Scientist: The target is the delta subunit of formate dehydrogenase from Porticoccaceae, and the site is a mostly helical surface. The binder is an antibody Fv, numbered sequentially along each chain.

Target: MSHDTDQLNHLIKMVNQIAANQPVELIGEEAAVNAVAGHIQKFWAPPMRERIGHYLAEGGEKLSLVAKKAVERI

Starting binder: VH: QVQLVQSGAEVKKPGASVKVSCKASGYTFTDDDMSWVRQAPGQGLEWMGVIFTDGSTMYAQKLQGRVTMTTDTSTSTAYMELRSLRSDDTAVYYCARIEKTAMDVWGQGTTVTVSS VL: DIQMTQSPSSLSASVGDRVTITCRASEDVYNGLSWYQQKPGKAPKLLIYAADTLQTGVPSRFSGSGSGTDFTLTISSLQPEDFATYYCQQSIFLITFGQGTKLEIK

Predicted structure:
């Protein structure tokens, strides 16, 4: 569980960084959310998607707004 | 048979733009995402970005603001446009279909040369 | 950014040799790692995805292993057609390729 917690913290960091790379002011929030969701759906393995989705279900407090909305869609 | 066929070689001057096409066949174009990768002479592979089936895009940070990727589903064709060209944009440009989590089918490559 | 560092940058080997190429990620990429082969003048060819899954049509002498930050591509018995450049690629935070490993005939 503690190494799972370290892995979760890393997933949170990664999805927040992917979200931060989206130029929201240029493309809008909806497009940014869709791009982040698309990346996770395409490239993250099922256990990774399940873990970040479970974290969101617990509240997802460390997820940025764009990241949170993207995880909701996976 | 899955195929990606790219447009022909381009020679451009600094400051110009280039738009490379990638025509897909042998699969349902709207089922799979498309990535673009370039390779400067004697160098390794550099990822440029991806266009997802819903039309959303994600670009490499260093190209943000200079690159646009689009698709035309009626012709099963993907496009990559790179603007404000510099000499270090000289490269072979590849399109690649993403199936599962990897680039499983690649186009033949398009050489873009940027010189004064 | 996640940096991908391959080792060695080049190596020479003989037909029949067992060859091992490594790829190290600057951050944990879980199993989001692929291997590609590229011959001069040709597009890259996918060999391995998800760290250890062999792509359809790729000979079984190729194998991948590792997870997290350290990954290995192994060619169990080198064939003449395997002389090429090999790239690893991570897909967890955007997409990054390694710098490549050139495999030459000895």

Colleague: I'll label binder residues heavy or light; all others are the target's. Every structure and binding effect here comes from a prediction model, so each is a plausible guess rather than a measurement. We compare each variant with the template, the best design so far.

Scientist: What does heavy Lys100→Asp do?

Colleague: This CDR-H3 lysine has no consistent partner on the target. Predicted binding is reduced. Aspartate finds no partner either, so the contacts don't explain it.

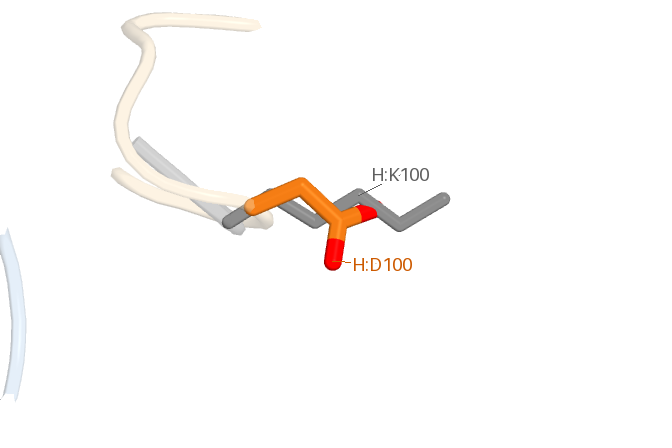
Heavy Lys100→Asp, old side chain gray and new orange, with no target residue (blue in other close-ups) near enough to draw. Dashes in these pictures mark polar contacts in a single prediction; only those that persist from model to model count as bonds in the text.

Scientist: And heavy Glu99→Gly with light Ser91→Tyr?

Colleague: The glutamate grazes Lys42, while the serine touches Phe43 and makes a backbone hydrogen bond to His39. This variant is expected to be a stronger binder and becomes the template. The heavy Gly99 and Lys100 backbones now bond to Lys42, and heavy Phe52 reaches Phe43. Light Tyr91 keeps the Phe43 contact without the His39 bond. Glycine's flexibility may let the loop settle around Lys42, though either swap could be responsible.

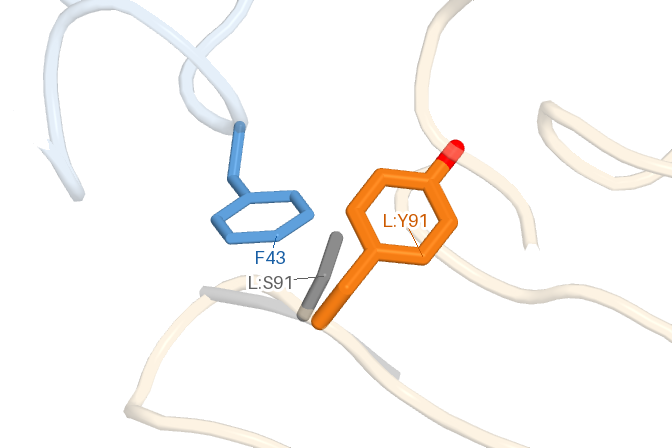
Light Ser91→Tyr beside Phe43.

Scientist: What about light Tyr91→Arg?

Colleague: Tyrosine rests against Phe43. With arginine, the antibody is predicted to bind far more weakly. Hydrogen bonds to His39 and the Phe43 backbone appear, but heavy Lys100 loses its bond to Lys42. A charge probably sits poorly against this aromatic patch.

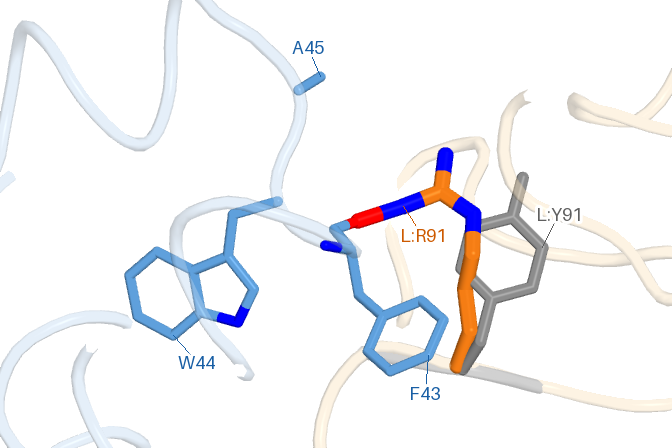
Light Tyr91→Arg with Phe43, Trp44 and Ala45.

Scientist: How does heavy Met58→Tyr fare?

Colleague: Methionine, in CDR-H2, lies against Ile18, Ala35 and His39. The predicted effect is negative. Tyrosine bonds to the Ile18 backbone and reaches Gln22 but leaves His39, and contacts elsewhere with Gln7, Phe43 and Trp44 disappear. A rigid ring may fit less comfortably than a flexible chain.

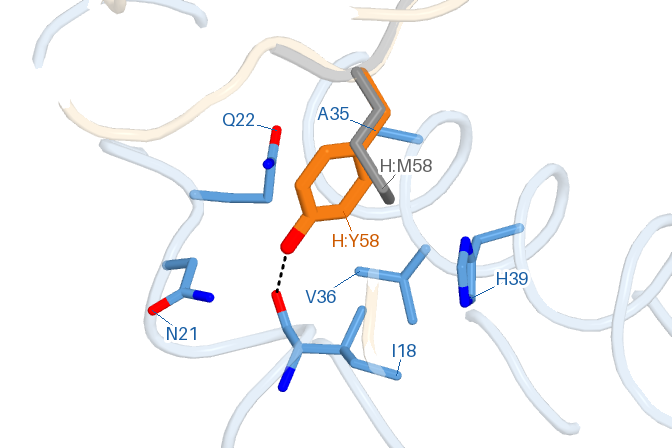
Heavy Met58→Tyr among Ile18, Gln22, Ala35 and His39.

Scientist: And heavy Ile98→Gln?

Colleague: Isoleucine touches Lys42 and Phe43, with a backbone bond to Lys42. The swap is expected to reduce affinity. Glutamine keeps those contacts, but the bond from heavy Lys100 to Lys42 goes. A polar amide likely suits Phe43 less than hydrocarbon does.

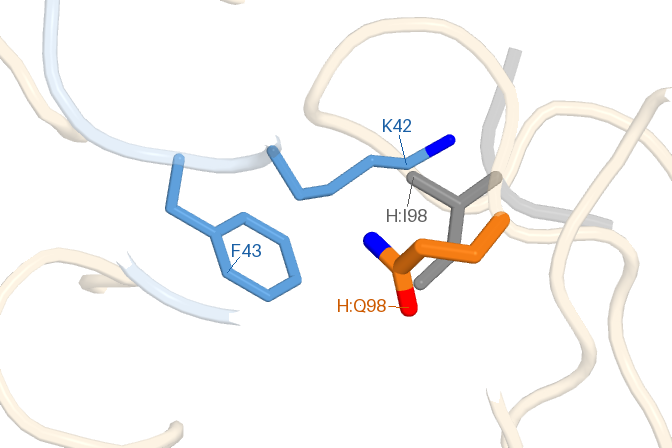
Heavy Ile98→Gln beside Lys42 and Phe43.

Scientist: Suppose we pair light Glu27→Asn with light Ile92→Thr?

Colleague: The glutamate touches His10 and forms a salt bridge with Lys13. The isoleucine nestles among Met14, Trp44 and Met48, its backbone bonding to His39 and Trp44. Predicted binding is greatly reduced. The salt bridge and Trp44 packing vanish, and light Asp28 and Tyr30 stop packing against His10. Losing the charge pair may matter, but neither swap is isolated.

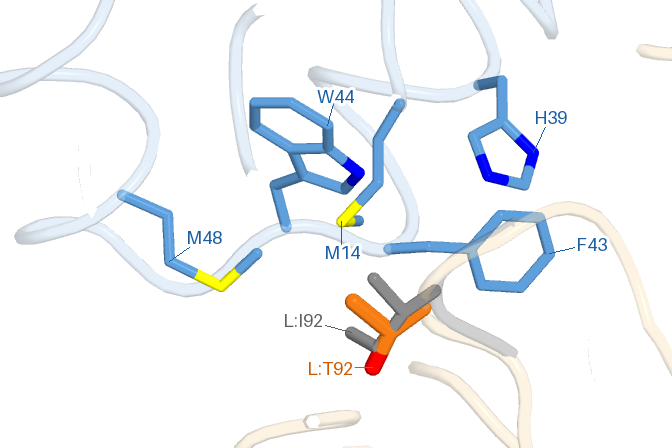
Light Ile92→Thr near Met14, Trp44 and Met48.

Scientist: What about heavy Met58→Val with light Ile92→Trp?

Colleague: The methionine covers Ile18, Ala35 and His39, and the isoleucine Met14, Trp44 and Met48. This is expected to be a much weaker binder. No reliable bound arrangement emerges, so crowding by tryptophan or a gap left by valine is only conjecture.

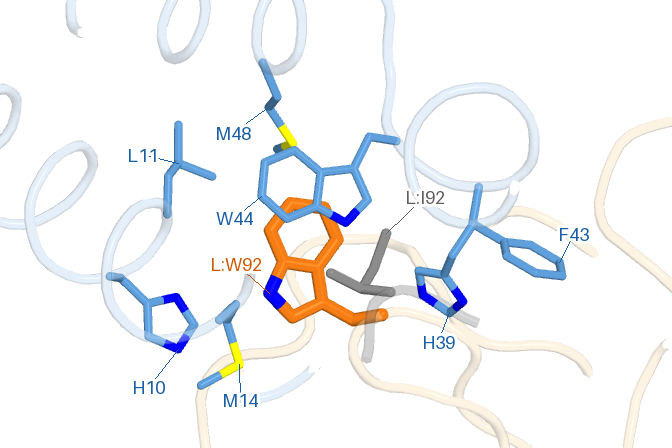
Light Ile92→Trp with Met14, Phe43, Trp44 and Met48.

Scientist: And heavy Ile98→Val with light Phe93→Leu?

Colleague: The isoleucine meets Lys42 and Phe43, and the phenylalanine Gln17 and Ile18. Predicted binding is improved, so both swaps enter the template. The replacements keep those partners, though light Glu27 slips off His10. Smaller hydrophobic side chains may fit more easily, but the contacts reveal no clear cause.

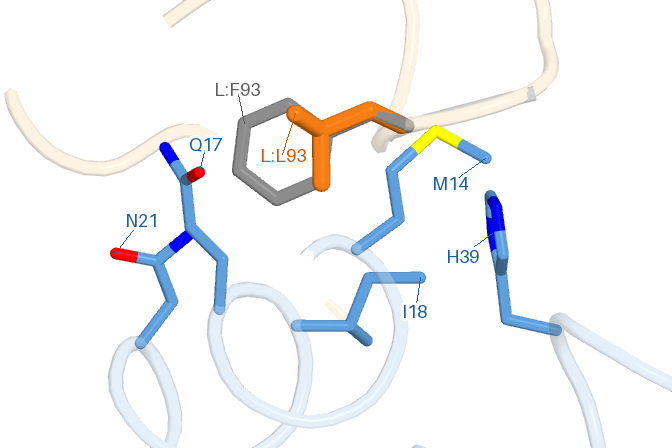
Light Phe93→Leu near Met14, Gln17 and Ile18.

Scientist: How about light Tyr30→Val with light Leu94→His?

Colleague: The tyrosine, in CDR-L1, bonds to the Gln7 backbone and covers Leu11, Met14 and Met48. The leucine just brushes Asn21 and His39. The variant is predicted to bind more weakly. Histidine gains a hydrogen bond to Asn21, but valine reaches only Met48, and heavy Thr101 leaves Phe43. The lost packing plausibly outweighs the gains.

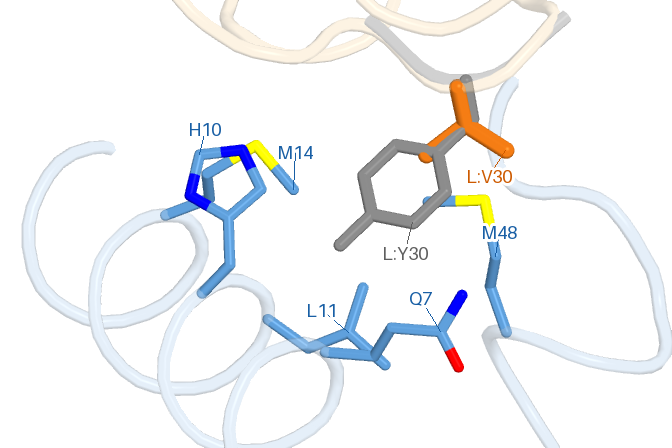
Light Tyr30→Val with Gln7, Leu11, Met14 and Met48.

Scientist: What happens with heavy Thr57→His and light Leu94→Pro?

Colleague: Both original residues make only glancing contact, threonine with Gln22 and Ala35, leucine with Asn21 and His39. The predicted effect is strongly negative. The antibody cannot be placed with confidence. Proline might distort CDR-L3, but there are no dependable contacts to support that.

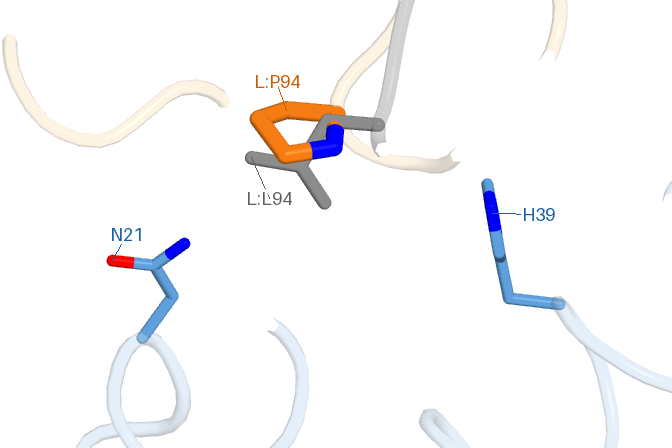
Light Leu94→Pro, laid onto the template's pose, near Asn21 and His39.

Scientist: And heavy Phe52→Tyr with light Tyr91→Pro?

Colleague: Both existing rings touch Phe43, and heavy Phe52 also lies over Gly38 and His39. Predicted binding is essentially unchanged, so the template stays. Heavy Tyr52 leaves Phe43 but bonds to His39, as do the light Pro91 and Leu93 backbones, while heavy Lys100 releases Lys42. Gains and losses may cancel.

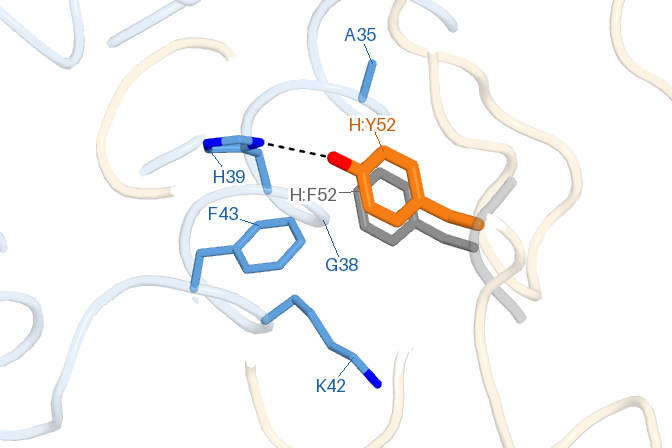
Heavy Phe52→Tyr beside Gly38, His39 and Phe43.

Scientist: What if light Ile92→Thr comes with heavy Thr57→Ile?

Colleague: Light Ile92 sits against Met14, Trp44 and Met48, while heavy Thr57 skims Gln22 and Ala35. The predicted effect is about neutral, and neither swap is kept. Light Thr92 retains its backbone bonds but packs only against Met14; new bonds from neighboring backbone to His39 may compensate. That casts suspicion on light Glu27→Asn in the earlier pairing, although the backgrounds differ.

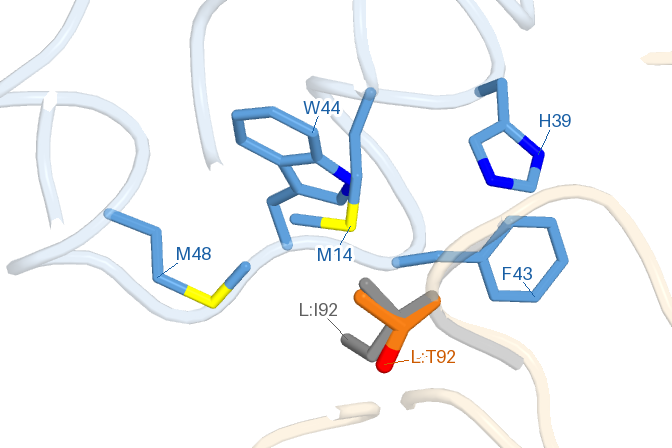
Light Ile92→Thr among Met14, His39, Trp44 and Met48.

Scientist: What does light Ile95→Ala do?

Colleague: This CDR-L3 isoleucine leans on Phe43. The swap is expected to enhance affinity and joins the template. Alanine has no lasting contact, but heavy Tyr59 and Gln64 gain hydrogen bonds to Asn21, and heavy Ser56 reaches Ala35. Removing bulk perhaps lets the heavy chain settle closer.

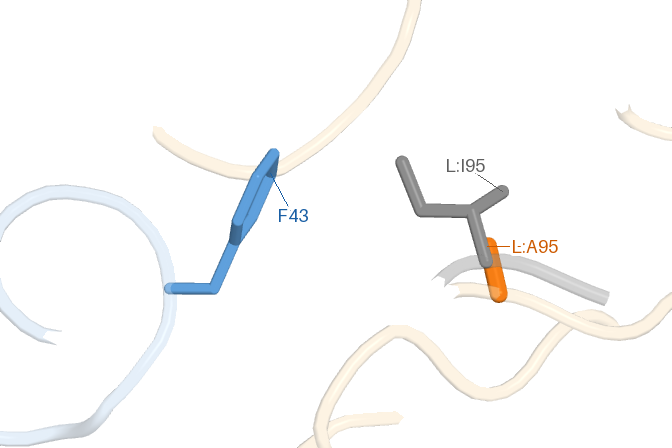
Light Ile95→Ala beside Phe43.

Scientist: And light Ile92→Glu with light Leu93→Ser?

Colleague: Both current residues touch Met14, with isoleucine also covering Trp44 and Met48, and leucine Gln17 and Ile18. The variant is predicted to bind much more weakly. Glutamate keeps the backbone bonds but loses the Trp44 packing, and serine retains only Met14. This largely hydrophobic surface probably compensates poorly for stripping water from polar groups.

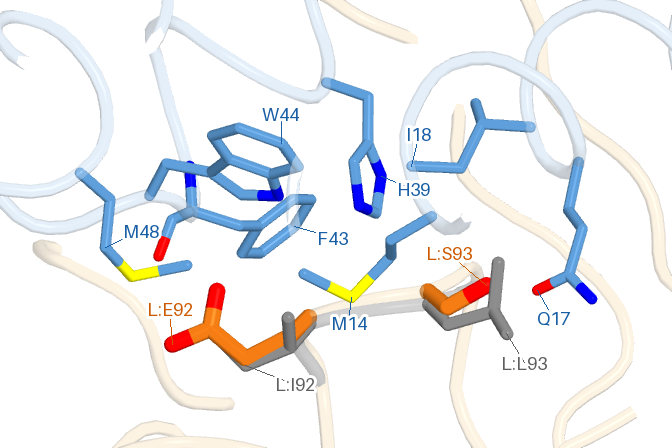
Light Ile92→Glu and Leu93→Ser with Met14, Gln17, Ile18, Trp44 and Met48.

Scientist: How about light Asp28→Tyr with light Tyr91→Ile?

Colleague: The aspartate meets His10 through packing and a backbone bond, and light Tyr91 touches Phe43. A weaker binder is expected. Those contacts survive, and light Ile91 adds a backbone bond to His39, but the heavy chain's bonds to Asn21 disappear. Either swap might shift how the antibody sits.

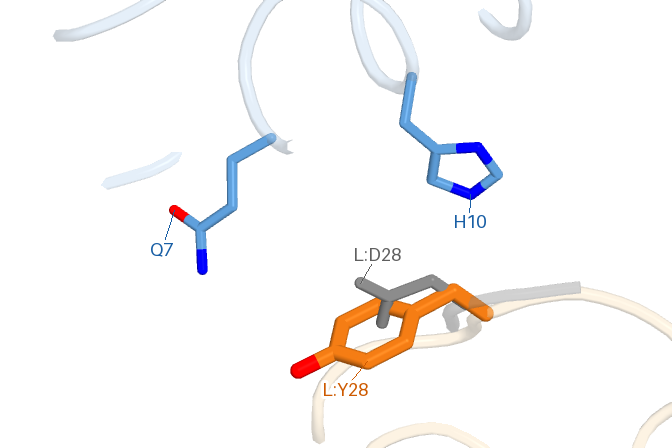
Light Asp28→Tyr near Gln7 and His10.

Scientist: And heavy Asp33→Tyr with heavy Phe52→Trp?

Colleague: The aspartate, in CDR-H1, forms a salt bridge with Lys42, and the phenylalanine spans Gly38, His39 and Phe43. The pair is expected to reduce affinity sharply. Tyrosine touches Lys42 without balancing its charge, tryptophan misses Phe43, and the light chain loses contacts with His10. The broken salt bridge is a likely contributor, though added bulk could matter too.

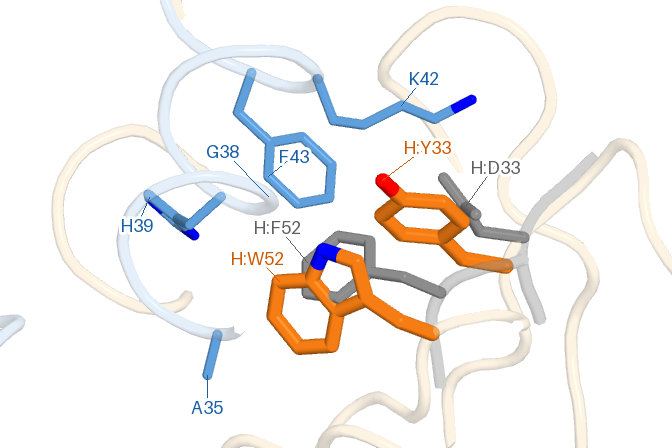
Heavy Asp33→Tyr and Phe52→Trp with Gly38, His39, Lys42 and Phe43.

Scientist: Which design comes out best?

Colleague: The one carrying heavy Ile98→Val and Glu99→Gly with light Ser91→Tyr, Phe93→Leu and Ile95→Ala. It is predicted to bind far more tightly than the start, with a confidently modelled interface.

Its sequence: VH: QVQLVQSGAEVKKPGASVKVSCKASGYTFTDDDMSWVRQAPGQGLEWMGVIFTDGSTMYAQKLQGRVTMTTDTSTSTAYMELRSLRSDDTAVYYCARVGKTAMDVWGQGTTVTVSS VL: DIQMTQSPSSLSASVGDRVTITCRASEDVYNGLSWYQQKPGKAPKLLIYAADTLQTGVPSRFSGSGSGTDFTLTISSLQPEDFATYYCQQYILLATFGQGTKLEIK

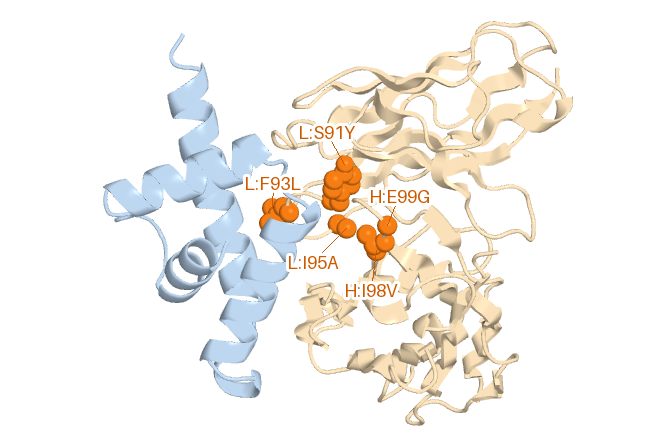
The final complex, target pale blue and binder pale orange, with side chains that differ from the start as orange spheres.

Scientist: So what does this target want from a binder?

Colleague: The predictions favor hydrophobic packing flanked by salt bridges. Light Tyr30, Ile92 and Leu93 cover the surface around Met14, flexible heavy Met58 lies between Ile18 and His39, and heavy Phe52, heavy Val98 and light Tyr91 surround Phe43. Acidic heavy Asp33 and light Glu27 pair with Lys42 and Lys13. Small residues are favored at light 95 and possibly heavy 99, apparently helping hydrogen bonds form to Asn21 and Lys42.

They disfavor arginine at light 91, glutamine at heavy 98, tyrosine at heavy 58 and aspartate at heavy 100. Less certainly, since the swaps come in pairs, they argue against removing either salt bridge, shrinking light Tyr30, making light 92 and 93 both polar, or putting tryptophan at light 92 or proline at light 94. An extra hydrogen bond alone does not guarantee better predicted binding.